Stepwise substitutions in a nanobody against a phage head-tail connector protein

The target is a head-tail connector protein from unclassified Caudoviricetes.

Target sequence: MNTLAPISLKDAKIHLKIDDDDDVEDAYIQGLILASEDFCEGRIFRTFDDVFTQYGHLPPVLKSYVLVVMTEMHQNRQLNSERQIHPNPFYERLIDKYIDYSKGC

Starting nanobody, numbered sequentially along the chain: EVQLVESGGGLVQAGDSLRLSCTASGRSIREYTVAWFRQAPGKEREFVSVIFFINDATDYADSVRGRFSISADSAKNTVYLQMNSLKPEDTAVYYCAVSRTLSSSSSSDEDESTHWGQGTQVTVSS

All structures and effects on binding described here are computed, not measured.

Step 1 is F52W/I54L/S103P, and predicted binding is weaker. In the baseline, CDR2 residue F52 rests on target V61 and S64, while I54 lies against target H15 and L67 and hydrogen bonds to H15 through its backbone. In CDR3, S103 touches target E72. The variant has no reliable pose. The larger ring may crowd the helix, or proline may distort the loop, but the effects cannot be separated.

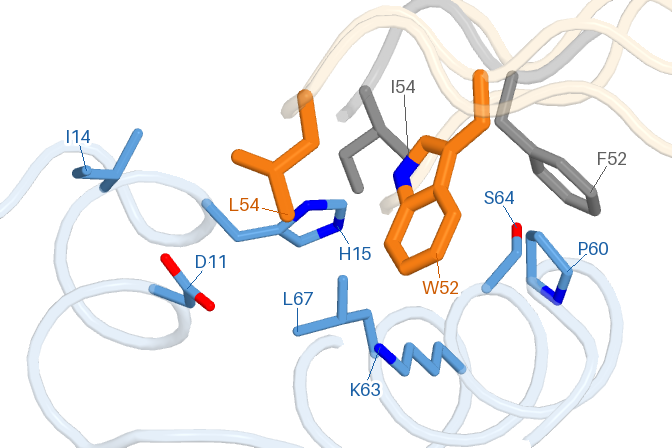
F52W and I54L near target H15, S64 and L67, with old side chains in gray, new ones in orange and target residues in blue. The close-ups each come from a single predicted structure, whose polar contacts are dashed; the description keeps to bonds found in a majority of the models.

Step 2, S99T in CDR3, is disfavored by the calculation. The binder's serine hydrogen bonds to target N88 and sits against F90 and Y91, and with threonine the complex cannot be placed with confidence. Threonine keeps the hydroxyl and adds only a methyl group, so the likely problem is a branched side chain in a tight space.

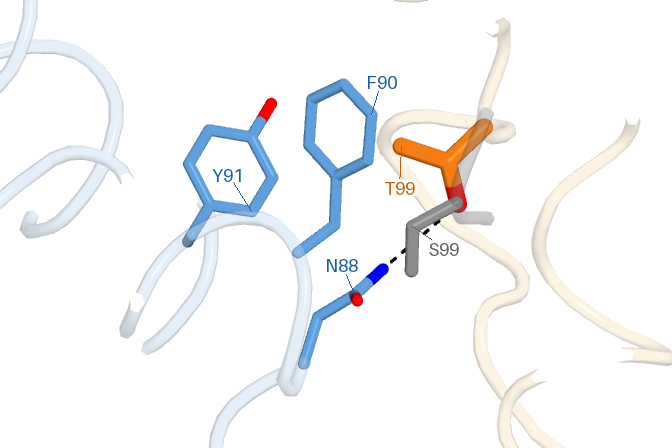
S99T with target N88, F90 and Y91.

Step 3 tries D59I/R100P/L102F, and the predicted effect is negative. In the baseline, CDR2 residue D59 touches target V61 and hydrogen bonds to Y98. In CDR3, R100 grazes target Y91, and L102 lies among target Y65, V68, V69 and Y91 while pairing its backbone with N88. No dependable pose emerges. The lost carboxylate, the rigid proline and the bulky ring are all possible causes.

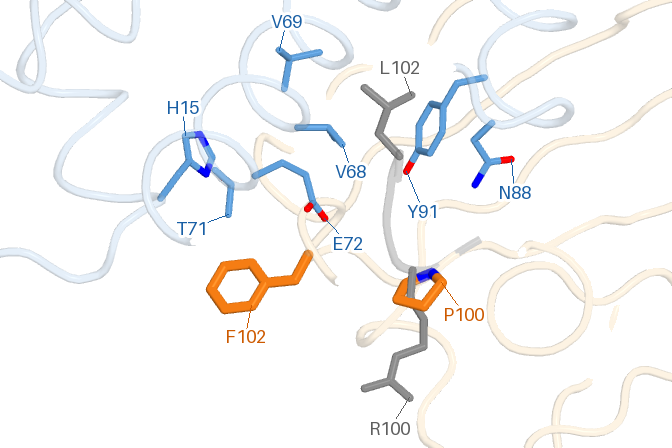
L102F and R100P overlaid on the earlier pose, near target V68, V69, N88 and Y91.

With T101S in step 4, predicted binding is essentially unchanged. This CDR3 residue keeps its backbone hydrogen bond to target N88, and the serine adds one to E72. Binder R45 also moves away from the like-charged target R93. These apparent gains do not register, so the baseline keeps threonine, although its methyl seems dispensable.

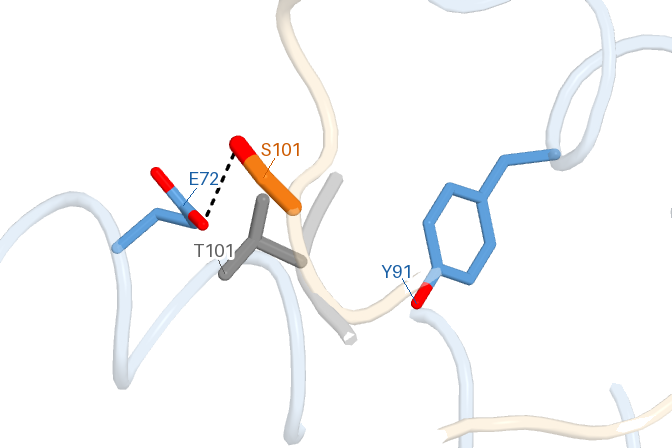
T101S with target E72 and Y91.

Step 5, S105R, is neutral in the calculation and is not kept. The CDR3 serine has no consistent contact, and arginine only brushes target R83. A position this peripheral can probably take a long, charged side chain without making use of it.

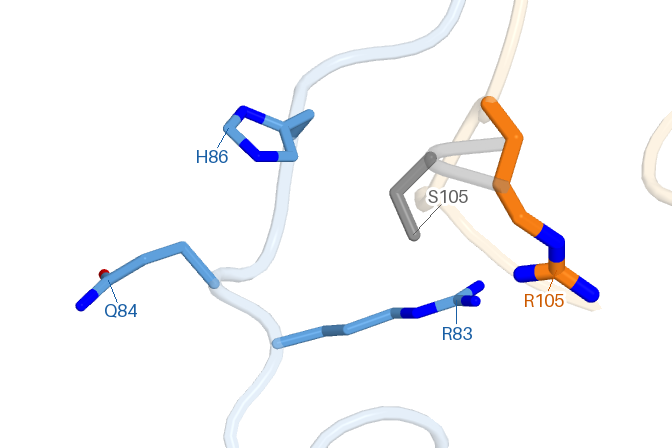
S105R near target R83, Q84 and H86.

Step 6 makes S103D, with no appreciable predicted effect. The binder's serine touches target E72, whereas aspartate barely reaches Q75, perhaps because it avoids another acid. Next door, binder L102 loses its packing on target V68 and Y91 at no evident net cost. The baseline stays.

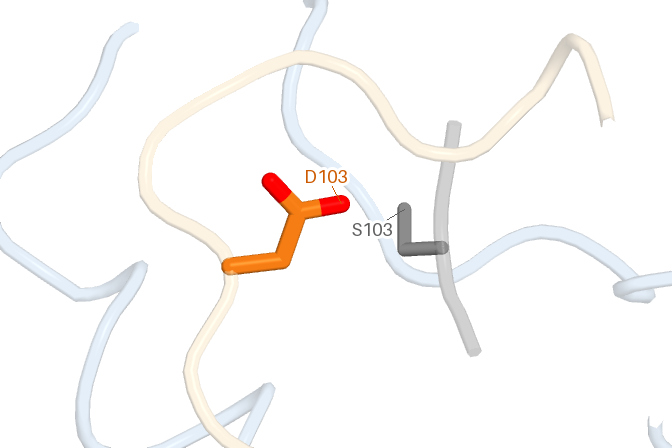
S103D, with the old binder overlaid on the new pose and no target residue close enough to show.

Step 7 combines N55D/S99V/E112D, and the calculation disfavors it. CDR2 residue N55 normally hydrogen bonds to target S64 and leans on L67, while E112 in CDR3 has no steady partner. The variant yields no trustworthy pose. Valine at binder position 99 is branched like threonine and also lacks the hydroxyl that bonds to target N88, which makes it a reasonable suspect, though it is not tested alone.

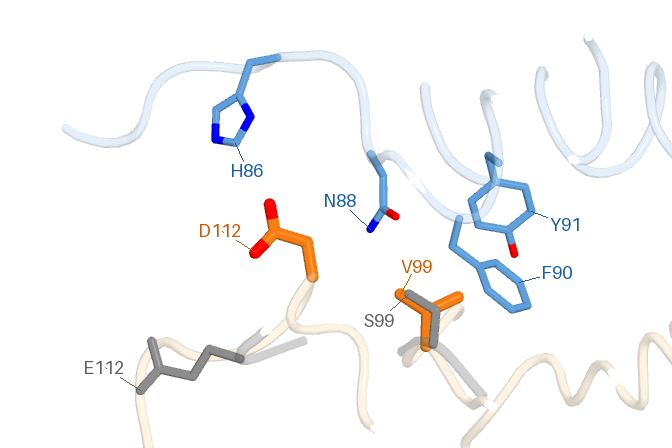
S99V and E112D with target H86, N88, F90 and Y91.

Step 8 is L102N, and predicted binding is stronger. The CDR3 leucine packs on target Y65, V68, V69 and Y91, yet the asparagine only grazes E72. Elsewhere, binder I54 trades target H15 for V68, and binder R100 gains a backbone hydrogen bond to Y91. Binder F37 loses contact with target F90, and binder R45 draws away from R93. The contacts do not fully explain the gain, but a smaller, polar residue may let the loops settle better. L102N enters the baseline.

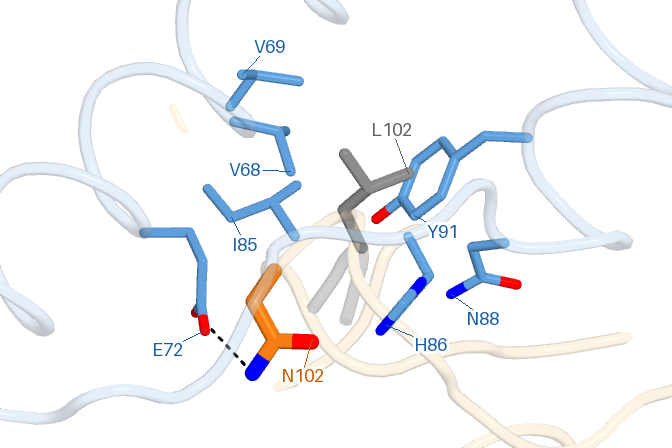
L102N with target V68, V69, E72, N88 and Y91.

For S108G in step 9, the predicted effect is negligible. Neither serine nor glycine makes a lasting contact from this CDR3 position, and the substitution is left out.

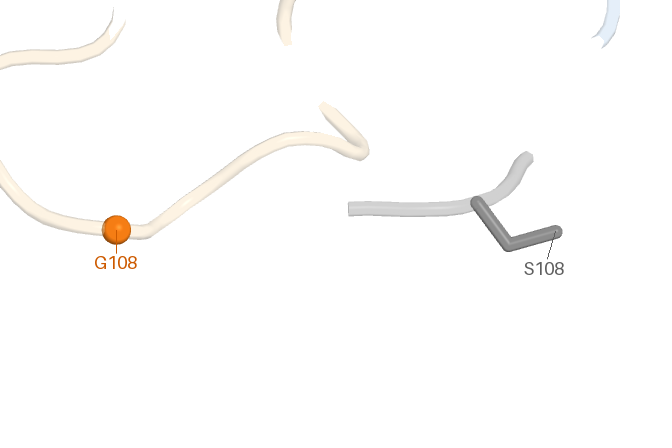
S108G, with the old binder laid onto the new pose and no target residue in range.

Step 10, R100K, leaves predicted binding about the same. The CDR3 backbone bond to target Y91 gives way to a faint contact. Binder F37 regains target F90, binder I54 returns from V68 to H15, and binder E110 reaches P89. The charge is conserved and these shifts seem to balance, so arginine stays.

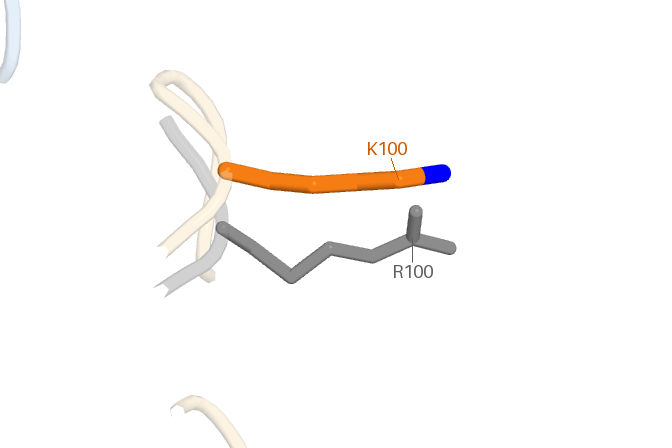
R100K, with no target residue near enough to draw.

Step 11 tries T33I/T101I/T114V, and predicted binding is much weaker. T33 in CDR1 packs on target F90 and Y91 and hydrogen bonds to Y91. In CDR3, T101 lightly touches target V68 and Y91, and T114 rests on F90. The variant has no credible pose. Every substitution here removes a hydroxyl, and the one on T33 has a clear partner, but its share of the loss is unknown.

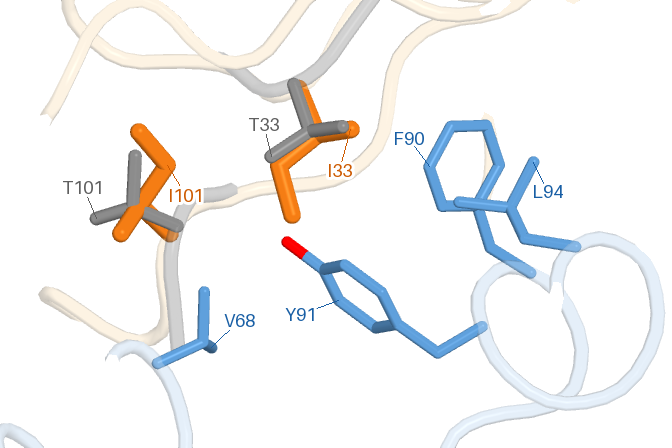
T33I and T101I overlaid on the earlier pose, with target V68, F90, Y91 and L94.

In step 12, T114W has a negative predicted effect. The CDR3 threonine sits on target F90, but tryptophan packs on P89 instead, and binder R100 loses its backbone bond to Y91. The indole is probably too large for the space beside F90, and its new contact does not compensate.

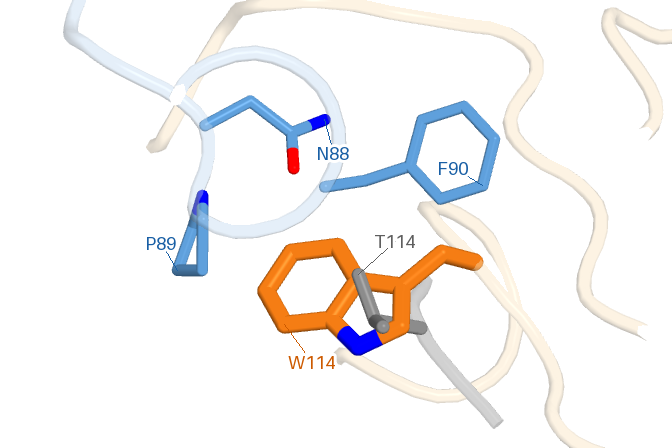
T114W with target N88, P89 and F90.

Step 13, A35S/A57I/T58I, is favored by the calculation. At CDR1 position 35, serine touches target F90 just as alanine does. In CDR2, A57 barely reaches target P60 and S64, while isoleucine packs properly on P60, and position 58 loses its marginal contact with that proline. Binder T114 also gains a hydrogen bond to target N88. Hydrophobic packing on the proline ring is a plausible source of the gain, though no substitution is isolated. All three join the baseline.

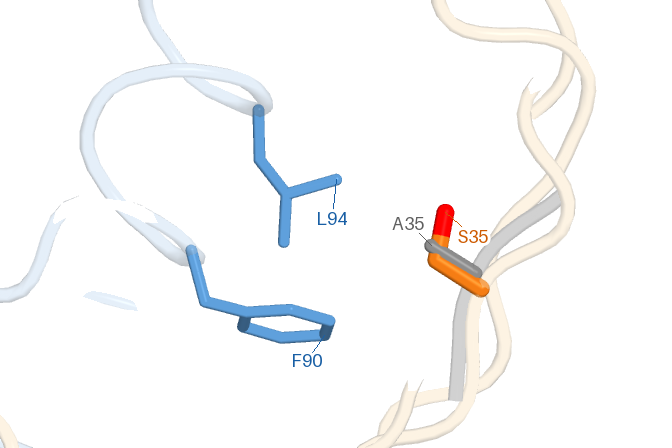
A35S with target F90 and L94.

Step 14 is V50L, and the calculation strongly disfavors it. The CDR2 valine packs on target L94, and with leucine no convincing pose is found. Both are hydrophobic, so shape is the likely issue: leucine reaches farther and may push the binder off the helix.

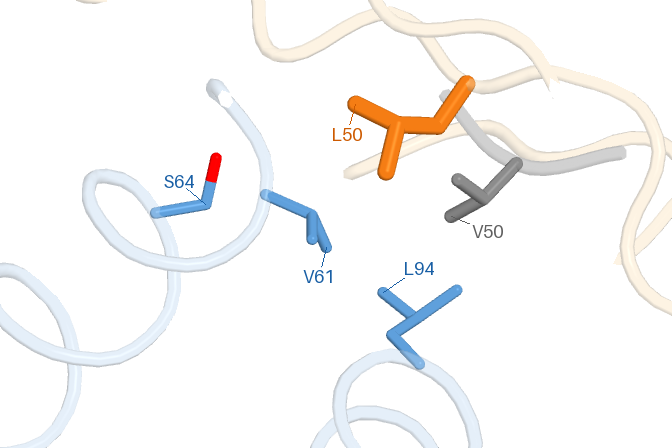
V50L with target V61, S64 and L94.

Step 15 makes S107G, and the predicted effect is positive. The CDR3 serine has no steady contact, while glycine skims target H86, P87 and P89. Binder S99 gains a backbone hydrogen bond to target Y91, and binder N102 now touches F39 and hydrogen bonds to Y65, although binder W116 leaves R93. Glycine's flexibility may let CDR3 lie closer along the target loop. The baseline takes up S107G.

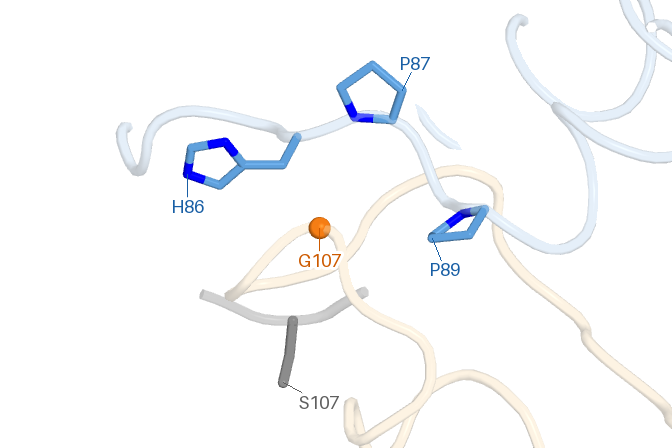
S107G with target H86, P87 and P89, the old binder overlaid on the new pose.

With T33I/N55D/G107D in step 16, predicted binding is far weaker, and no reliable pose remains. Binder T33 gives up the hydroxyl that bonds to target Y91, binder N55 becomes an acid beside S64 and L67, and position 107 gains a charged side chain next to the target loop. T33I and N55D have each appeared in another disfavored combination, which casts suspicion on both without settling it.

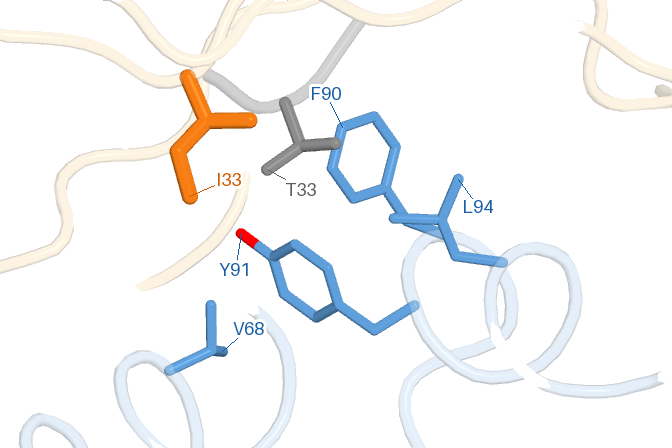
T33I with target V68, F90, Y91 and L94.

Step 17, T33Y/N55A/S99I, has a large negative predicted effect. The original binder residues hydrogen bond to target Y91, S64 and N88 respectively, and the variant cannot be positioned reliably. Tyrosine and isoleucine both add bulk against target F90 and Y91, where step 2 suggests space is scarce, and alanine cannot replace the asparagine's side-chain bond. Any of these could be responsible.

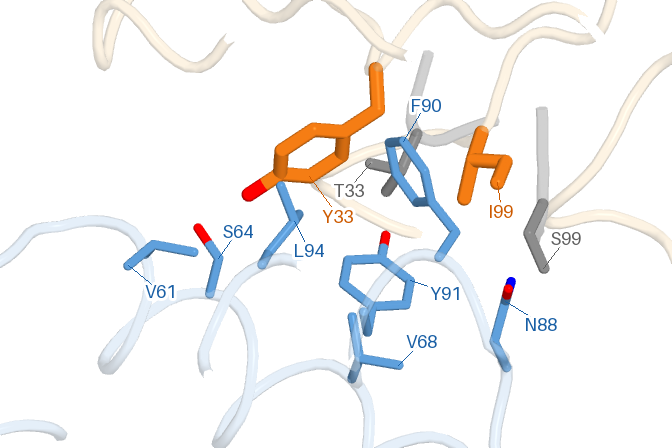
T33Y and S99I with target N88, F90, Y91 and L94.

Step 18 tries F52N/N55G/D109H, and predicted binding is again much weaker. In this baseline, binder F52 spans target V61, S64, V68, Y91 and L94, binder N55 bonds to S64, and CDR3 residue D109 forms a salt bridge with target R93. The variant has no dependable pose. Losing the aromatic ring from a largely hydrophobic patch looks costly, but the amide and the negative charge go with it.

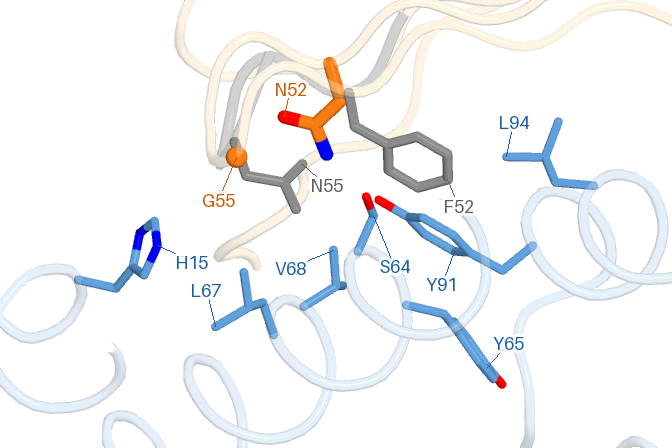
F52N and N55G overlaid on the earlier pose, with target S64, L67, V68, Y91 and L94.

Step 19, E110D, makes little difference to predicted binding. Neither acid has a steady target contact from this CDR3 position. Binder S104 picks up target H86, while binder N102 and S103 lose F39 and I85 respectively. The baseline is unchanged.

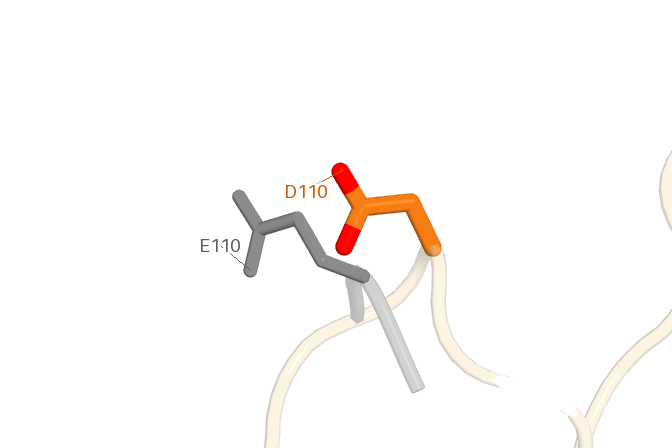
E110D, with no target residue close enough to show.

The best design overall is the step 15 baseline, carrying A35S/A57I/T58I/L102N/S107G. Its predicted binding is far stronger than that of the start, and its modelled interface is moderately confident.

Final sequence: EVQLVESGGGLVQAGDSLRLSCTASGRSIREYTVSWFRQAPGKEREFVSVIFFINDIIDYADSVRGRFSISADSAKNTVYLQMNSLKPEDTAVYYCAVSRTNSSSSGSDEDESTHWGQGTQVTVSS

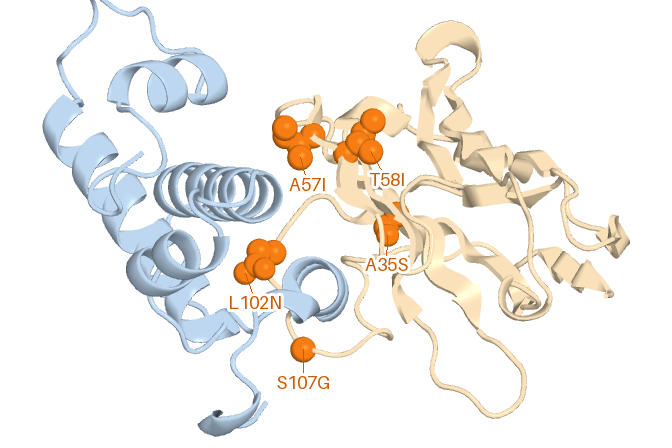
The final complex, with the target in pale blue, the binder in pale orange and side chains that differ from the start as orange spheres.

For this target, the predictions favor a close fit around N88, F90 and Y91, made by small binder side chains that can hydrogen bond: T33, S99 and T114. On the adjoining helical surface, they favor compact V50 against target L94, aromatic F52 across V61, V68 and Y91, and N55 bonded to S64. Binder I57 covers target P60, and binder D62 and D109 pair with K97 and R93. Apart from positions 50, 99 and 114, support for these choices comes from contacts and combined substitutions.

In CDR3, the predictions prefer asparagine to leucine at 102, and glycine to serine at 107 beside the target's H86 to P89 stretch. They are indifferent to the substitutions tried at binder positions 105, 108 and 110. The clearest things to avoid are branching at 99, a longer side chain at 50 and a large ring at 114, where even a single extra carbon, as at 99 and 50, can weaken predicted binding.